# A nanobody against an MmcQ/YjbR family protein

A loop tryptophan marks the binding site on this MmcQ/YjbR family DNA-binding protein from an Oscillospiraceae bacterium, and all three CDRs of the starting nanobody touch it. Every structure and effect here is computed, with no experimental confirmation.

Target: MTREELEIMILDRYGVRADYPFEDDLETGVFRHTGTGKWFALAMNINAQKLGKCEKMQTSVVNLKCAPEIIESLVGKEPGIYRAYHMNKLHWLTAVLSECTSDILSWLLDISYDLTRGKKKGLSH

Starting nanobody: QVQLVESGGGSVQAGGSLRLSCAASGYVEDIAMMAWFRQAPGKGDERVAVIMLANDATNYADSVKGRFTISQDNAKNTVYLQMNSLKPEDTALYYCASELPDSTRKNRYNWGQGTQVTVSS

The tryptophan is the target's Trp39. Numbering is sequential along each chain, with no antibody scheme.

## CDR2 and CDR3 at Met44 and Trp39

Our calculations indicate that the first edit, Ala54Ser, strongly disfavors complex formation. The CDR2 alanine packs on target Met44, whereas the serine variant has no reliable pose. A hydroxyl may be poorly suited to this nonpolar contact.

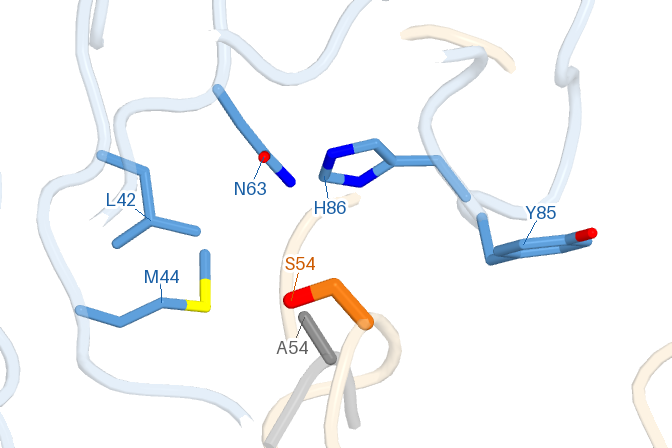
Ala54Ser near target Met44 and His86, with the old side chain gray, the new one orange and target residues blue. Only one of the repeated predictions is pictured each time, with dashes for its possible hydrogen bonds; only those that persist from model to model count as bonds in the text.

Against the target, the Pro101Arg variant is predicted to perform far worse than the best design so far, still the starting one. The CDR3 proline packs on target Trp39 and Trp92. Arginine keeps only Trp39, and the binder shifts, suggesting that the compact, rigid ring helps seat the loop.

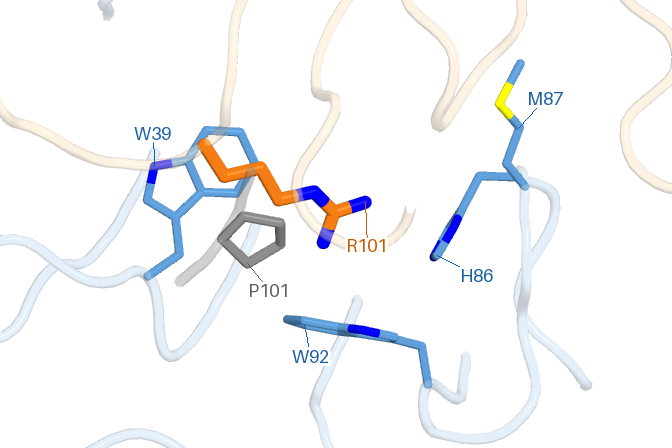
Pro101Arg with target Trp39, Met87 and Trp92.

## The Phe22 loop and Asn88

Ala57Thr yields a binder expected to grip less firmly. Threonine keeps alanine's contact with target Phe22 and adds Asp25, but binder Met52 leaves target Trp39. A branched side chain may crowd this part of CDR2.

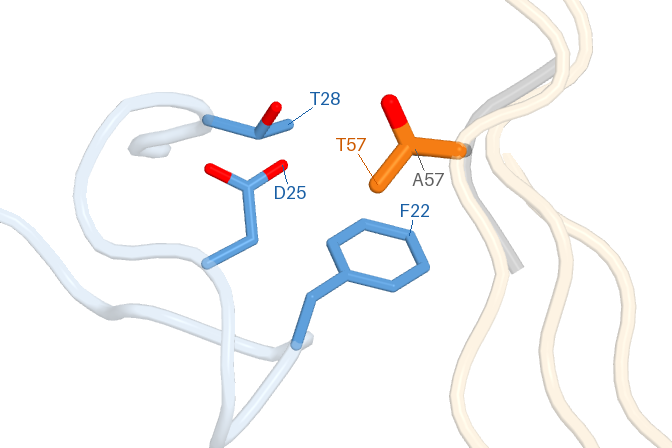
Ala57Thr with target Phe22, Asp25 and Thr28.

The binder with Asn59Asp should, by prediction, bind less avidly. Both CDR2 side chains rest on target Phe22, but aspartate brings a negative charge near target Asp24, which probably repels it.

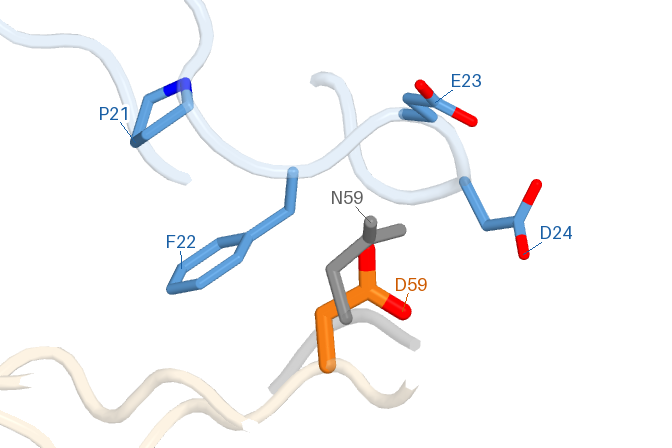
Asn59Asp with target Phe22, Glu23 and Asp24.

Introduced into CDR1, Glu29Trp impairs predicted binding. Glutamate's backbone hydrogen-bonds to that of target Asn88, while tryptophan merely packs against that residue. The added surface apparently does not repay the lost bond.

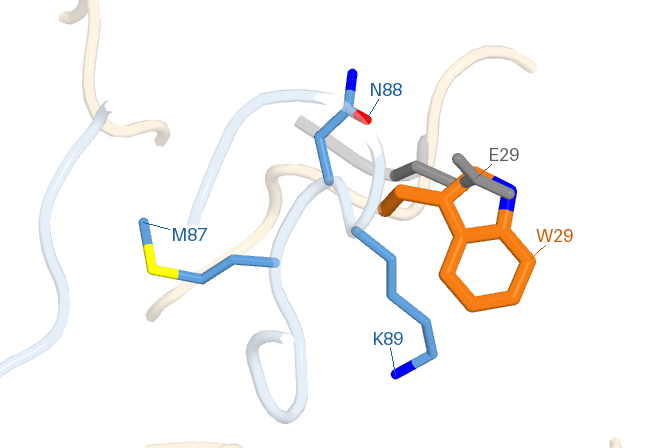
Glu29Trp with target Met87, Asn88 and Lys89.

Relative to the best design so far, Asn59Arg weakens the modelled association. Arginine stays on target Phe22 and forms a salt bridge with Asp24, but the pose moves, and binder Met33 and Met52 both leave target Trp39. The charge pair may come at the expense of central packing.

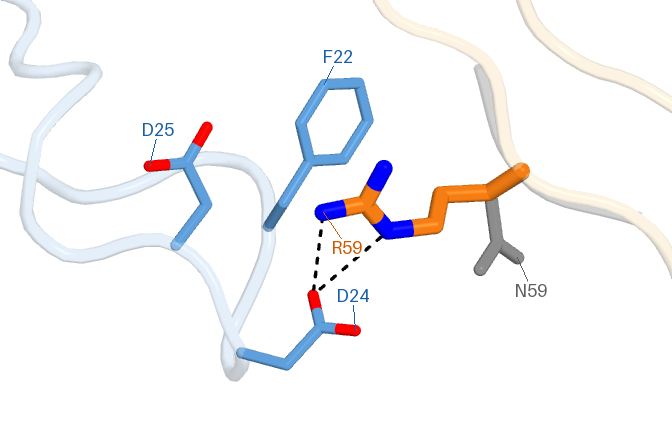
Asn59Arg with target Phe22, Asp24 and Asp25, the old binder laid onto the new pose.

The calculations indicate that Asn59Glu strongly disfavors the complex. Glutamate retains target Phe22 and hydrogen-bonds to the Glu23 backbone, but its charge lies near both Glu23 and Asp24. Repulsion is a likely cost, and the binder again shifts, pulling both methionines off target Trp39.

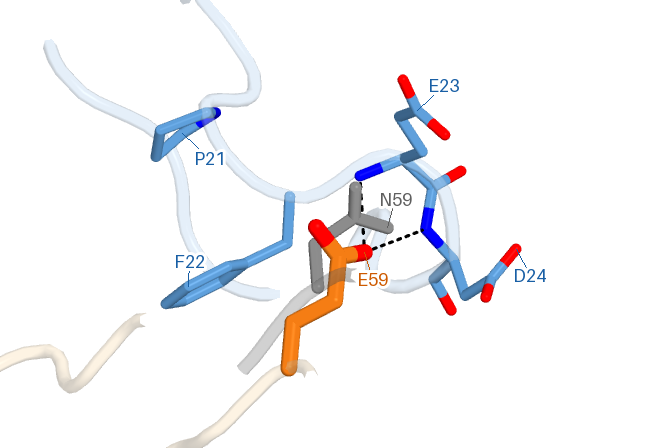
Asn59Glu with target Phe22, Glu23 and Asp24.

The Val50Leu variant is predicted to perform worse. Leucine touches target Phe22 as the CDR2 valine does, yet the binder is displaced and its methionines lose target Trp39. There seems to be little room for a longer side chain.

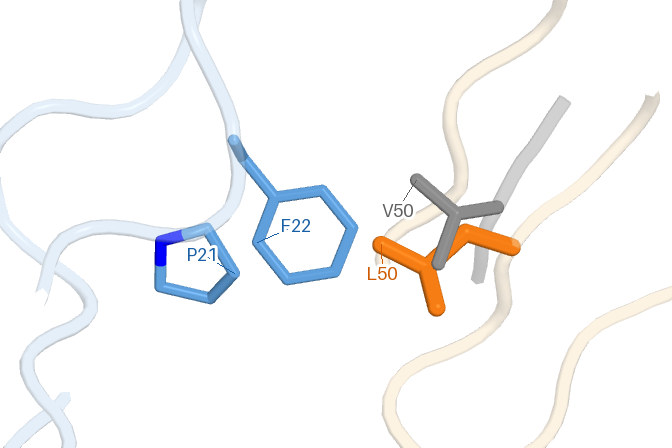
Val50Leu with target Pro21 and Phe22.

Ala57Val yields a binder with a far weaker predicted grip. Alanine's contact with target Phe22 disappears, valine finds no stable partner, and the pose changes. As with threonine, extra bulk is the plausible cause.

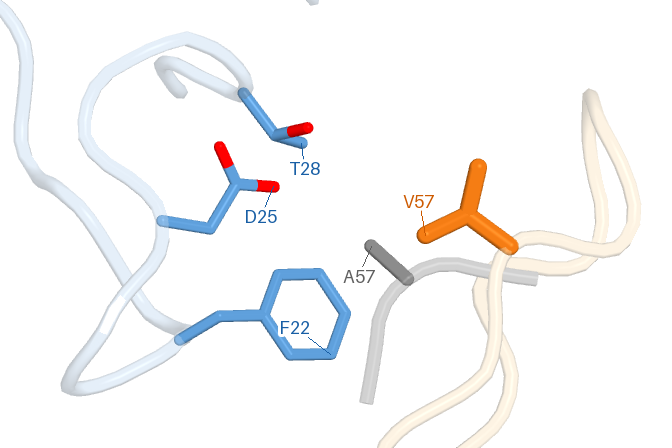
Ala57Val with target Phe22, Asp25 and Thr28.

## CDR3 along the Thr36 loop

The binder with Arg105Trp is expected to bind more avidly, and it becomes the best design so far. Arginine's hydrogen bonds to the backbone of target His33 and Thr34 go, while the backbone bond with Thr36 stays. The indole covers target Arg32, Thr36 and Gly37, and a flat, uncharged ring probably suits Arg32 better than another positive charge does. Elsewhere, binder Lys65 gains a salt bridge with target Glu23.

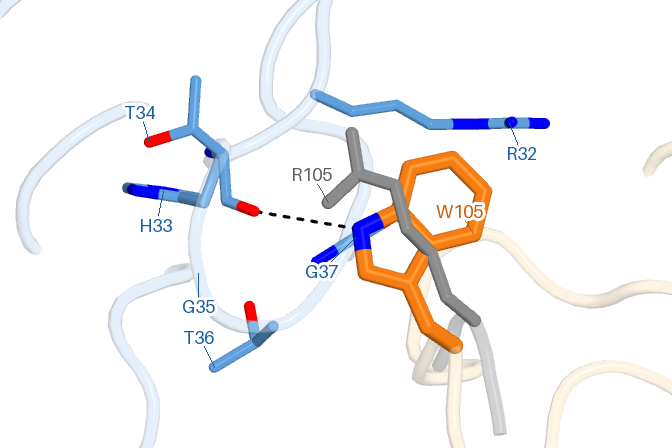
Arg105Trp with target Arg32, Thr36 and Gly37.

## CDR2 beside Glu23 and Asp25

Introduced into this new binder, Asn59Trp has little effect on predicted binding and is not kept. Asparagine here touches target Glu23 and hydrogen-bonds to the Pro21 backbone, whereas tryptophan lies on Phe22. Aromatic packing may offset the lost contacts, which include binder Lys65's salt bridge.

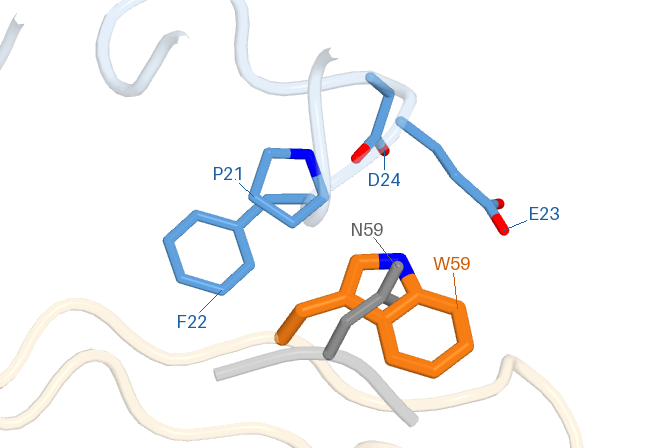
Asn59Trp with target Pro21, Phe22 and Glu23.

Relative to the Arg105Trp design, Ala57Arg weakens the computed association. Arginine keeps alanine's contacts with target Phe22 and Asp25 and adds a salt bridge to the latter. However, binder Asn59 and Lys65 both let go of target Glu23, so a larger residue again appears to disturb its neighbors.

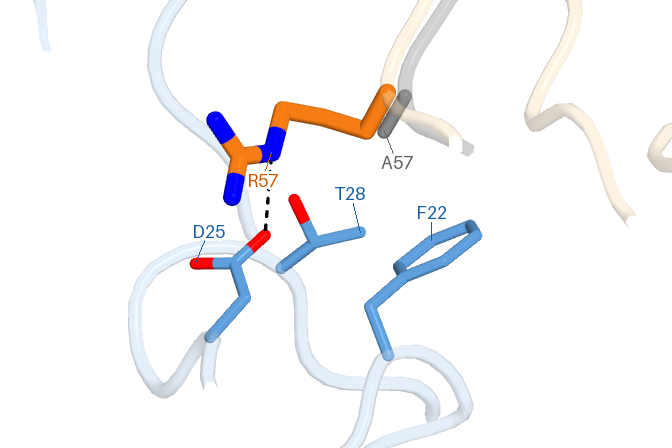
Ala57Arg with target Phe22, Asp25 and Thr28.

## CDR1 against Trp39

Our calculations indicate that Ala32Gly favors complex formation, making Ala32Gly/Arg105Trp the best design so far. Alanine packs on target Trp39, which glycine only grazes, and binder Met52 gains a contact with target Thr28. The contacts do not clearly explain the gain, though removing a methyl may let the loops settle.

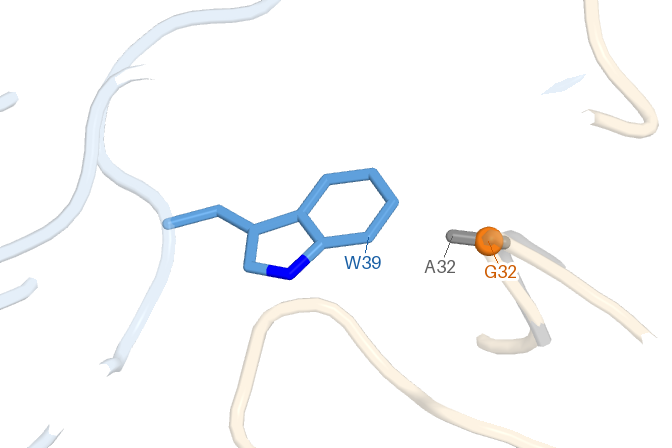
Ala32Gly with target Trp39.

## CDR2 around Asp24

The Asn59Ser variant is predicted to perform on par with this design and is not carried forward. Asparagine packs on target Phe22 and Glu23, while serine hardly reaches either. That packing seems dispensable when the replacement is uncharged.

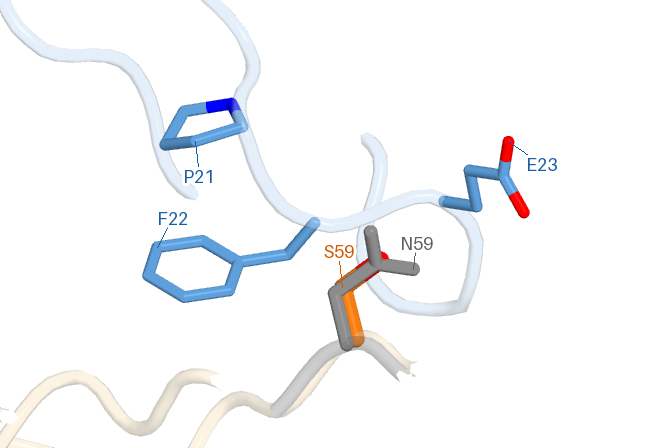
Asn59Ser with target Pro21, Phe22 and Glu23.

Ala57Val, now in the doubly edited binder, yields a less firm modelled grip. Valine keeps target Phe22 and Asp25 but loses Thr28. Binder Asn55 and Thr58 also lose their hydrogen bonds to target Asp25 and Asp24, respectively, as if the added bulk pries the loops apart.

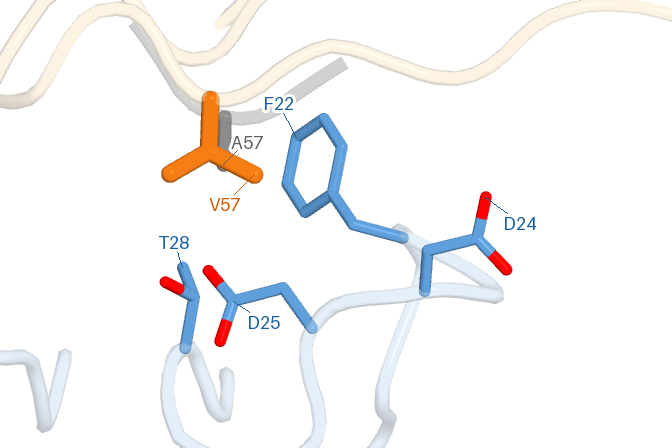
Ala57Val with target Phe22, Asp24, Asp25 and Thr28.

The binder with Thr58Gln is expected to bind less avidly. Threonine hydrogen-bonds to target Asp24 through both backbone and side chain, whereas glutamine only brushes Phe22. Binder Lys65 picks up a salt bridge with Asp24, which apparently does not compensate.

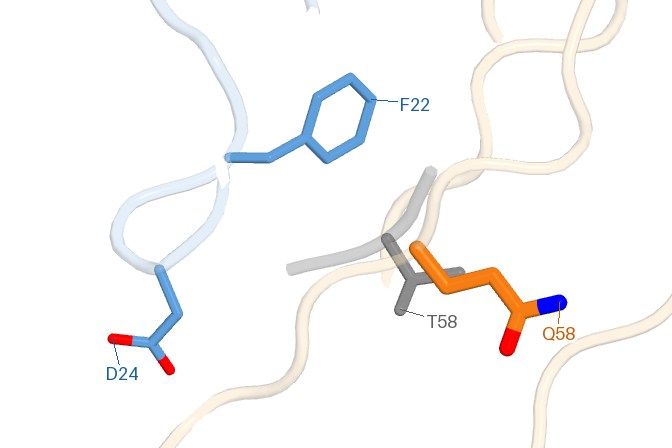
Thr58Gln with target Phe22 and Asp24.

Introduced at the same position, Thr58Trp leaves predicted binding about unchanged. Tryptophan preserves the hydrogen bonding to target Asp24, packs on Glu23 and Asp24, and adds a backbone bond with Glu23. Binder Asn59 leaves target Phe22, perhaps cancelling any gain, and threonine stays.

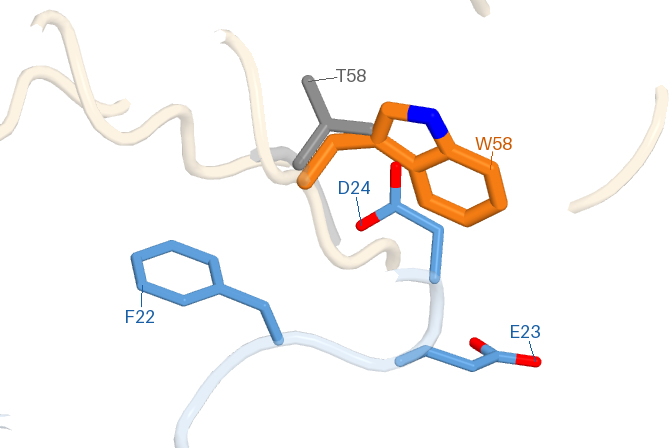
Thr58Trp with target Phe22, Glu23 and Asp24.

Relative to the best design so far, Thr58Tyr hardly alters the modelled association and is not adopted. Tyrosine lacks threonine's side-chain bond to target Asp24, but packs on it, keeps the backbone bond and adds another with Glu23. Across these variants, backbone bonding to the acidic loop seems to matter more than size.

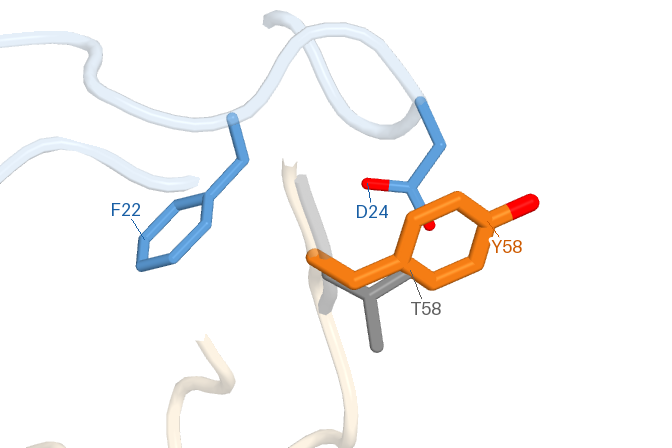
Thr58Tyr with target Phe22 and Asp24.

## What the target wants

The best design overall is Ala32Gly/Arg105Trp, with a confidently modelled interface and better predicted binding than the starting nanobody.

Final nanobody: QVQLVESGGGSVQAGGSLRLSCAASGYVEDIGMMAWFRQAPGKGDERVAVIMLANDATNYADSVKGRFTISQDNAKNTVYLQMNSLKPEDTALYYCASELPDSTWKNRYNWGQGTQVTVSS

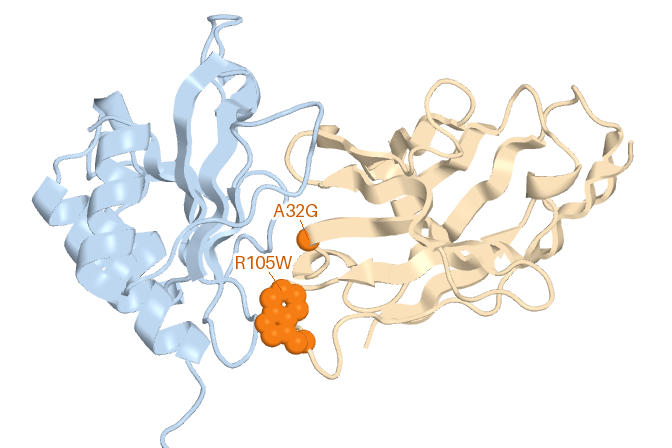
The final complex, with the target pale blue, the binder pale orange and the side chains that differ from the start as orange spheres.

The predictions favor a binder that keeps Met33, Met52, Glu99 and Pro101 on target Trp39, with glycine preferred to alanine at binder position 32. They favor tryptophan at 105, lying over target Arg32, Thr36 and Gly37, and the backbone bond from binder Glu29 to target Asn88.

In CDR2, they favor compact nonpolar side chains: binder Val50 and Ala57 against target Phe22, and binder Ala54 against target Met44. Binder position 58 can be threonine or aromatic, with its backbone bonded to target Asp24, and position 59 accepts the uncharged residues tried, small or large.

They disfavor extra bulk at binder positions 50 and 57, serine at 54, glutamine at 58, arginine at 101 and either charge at 59. The target's acidic loop invites salt bridges, but arginines that form them from positions 57 and 59 both lower predicted binding.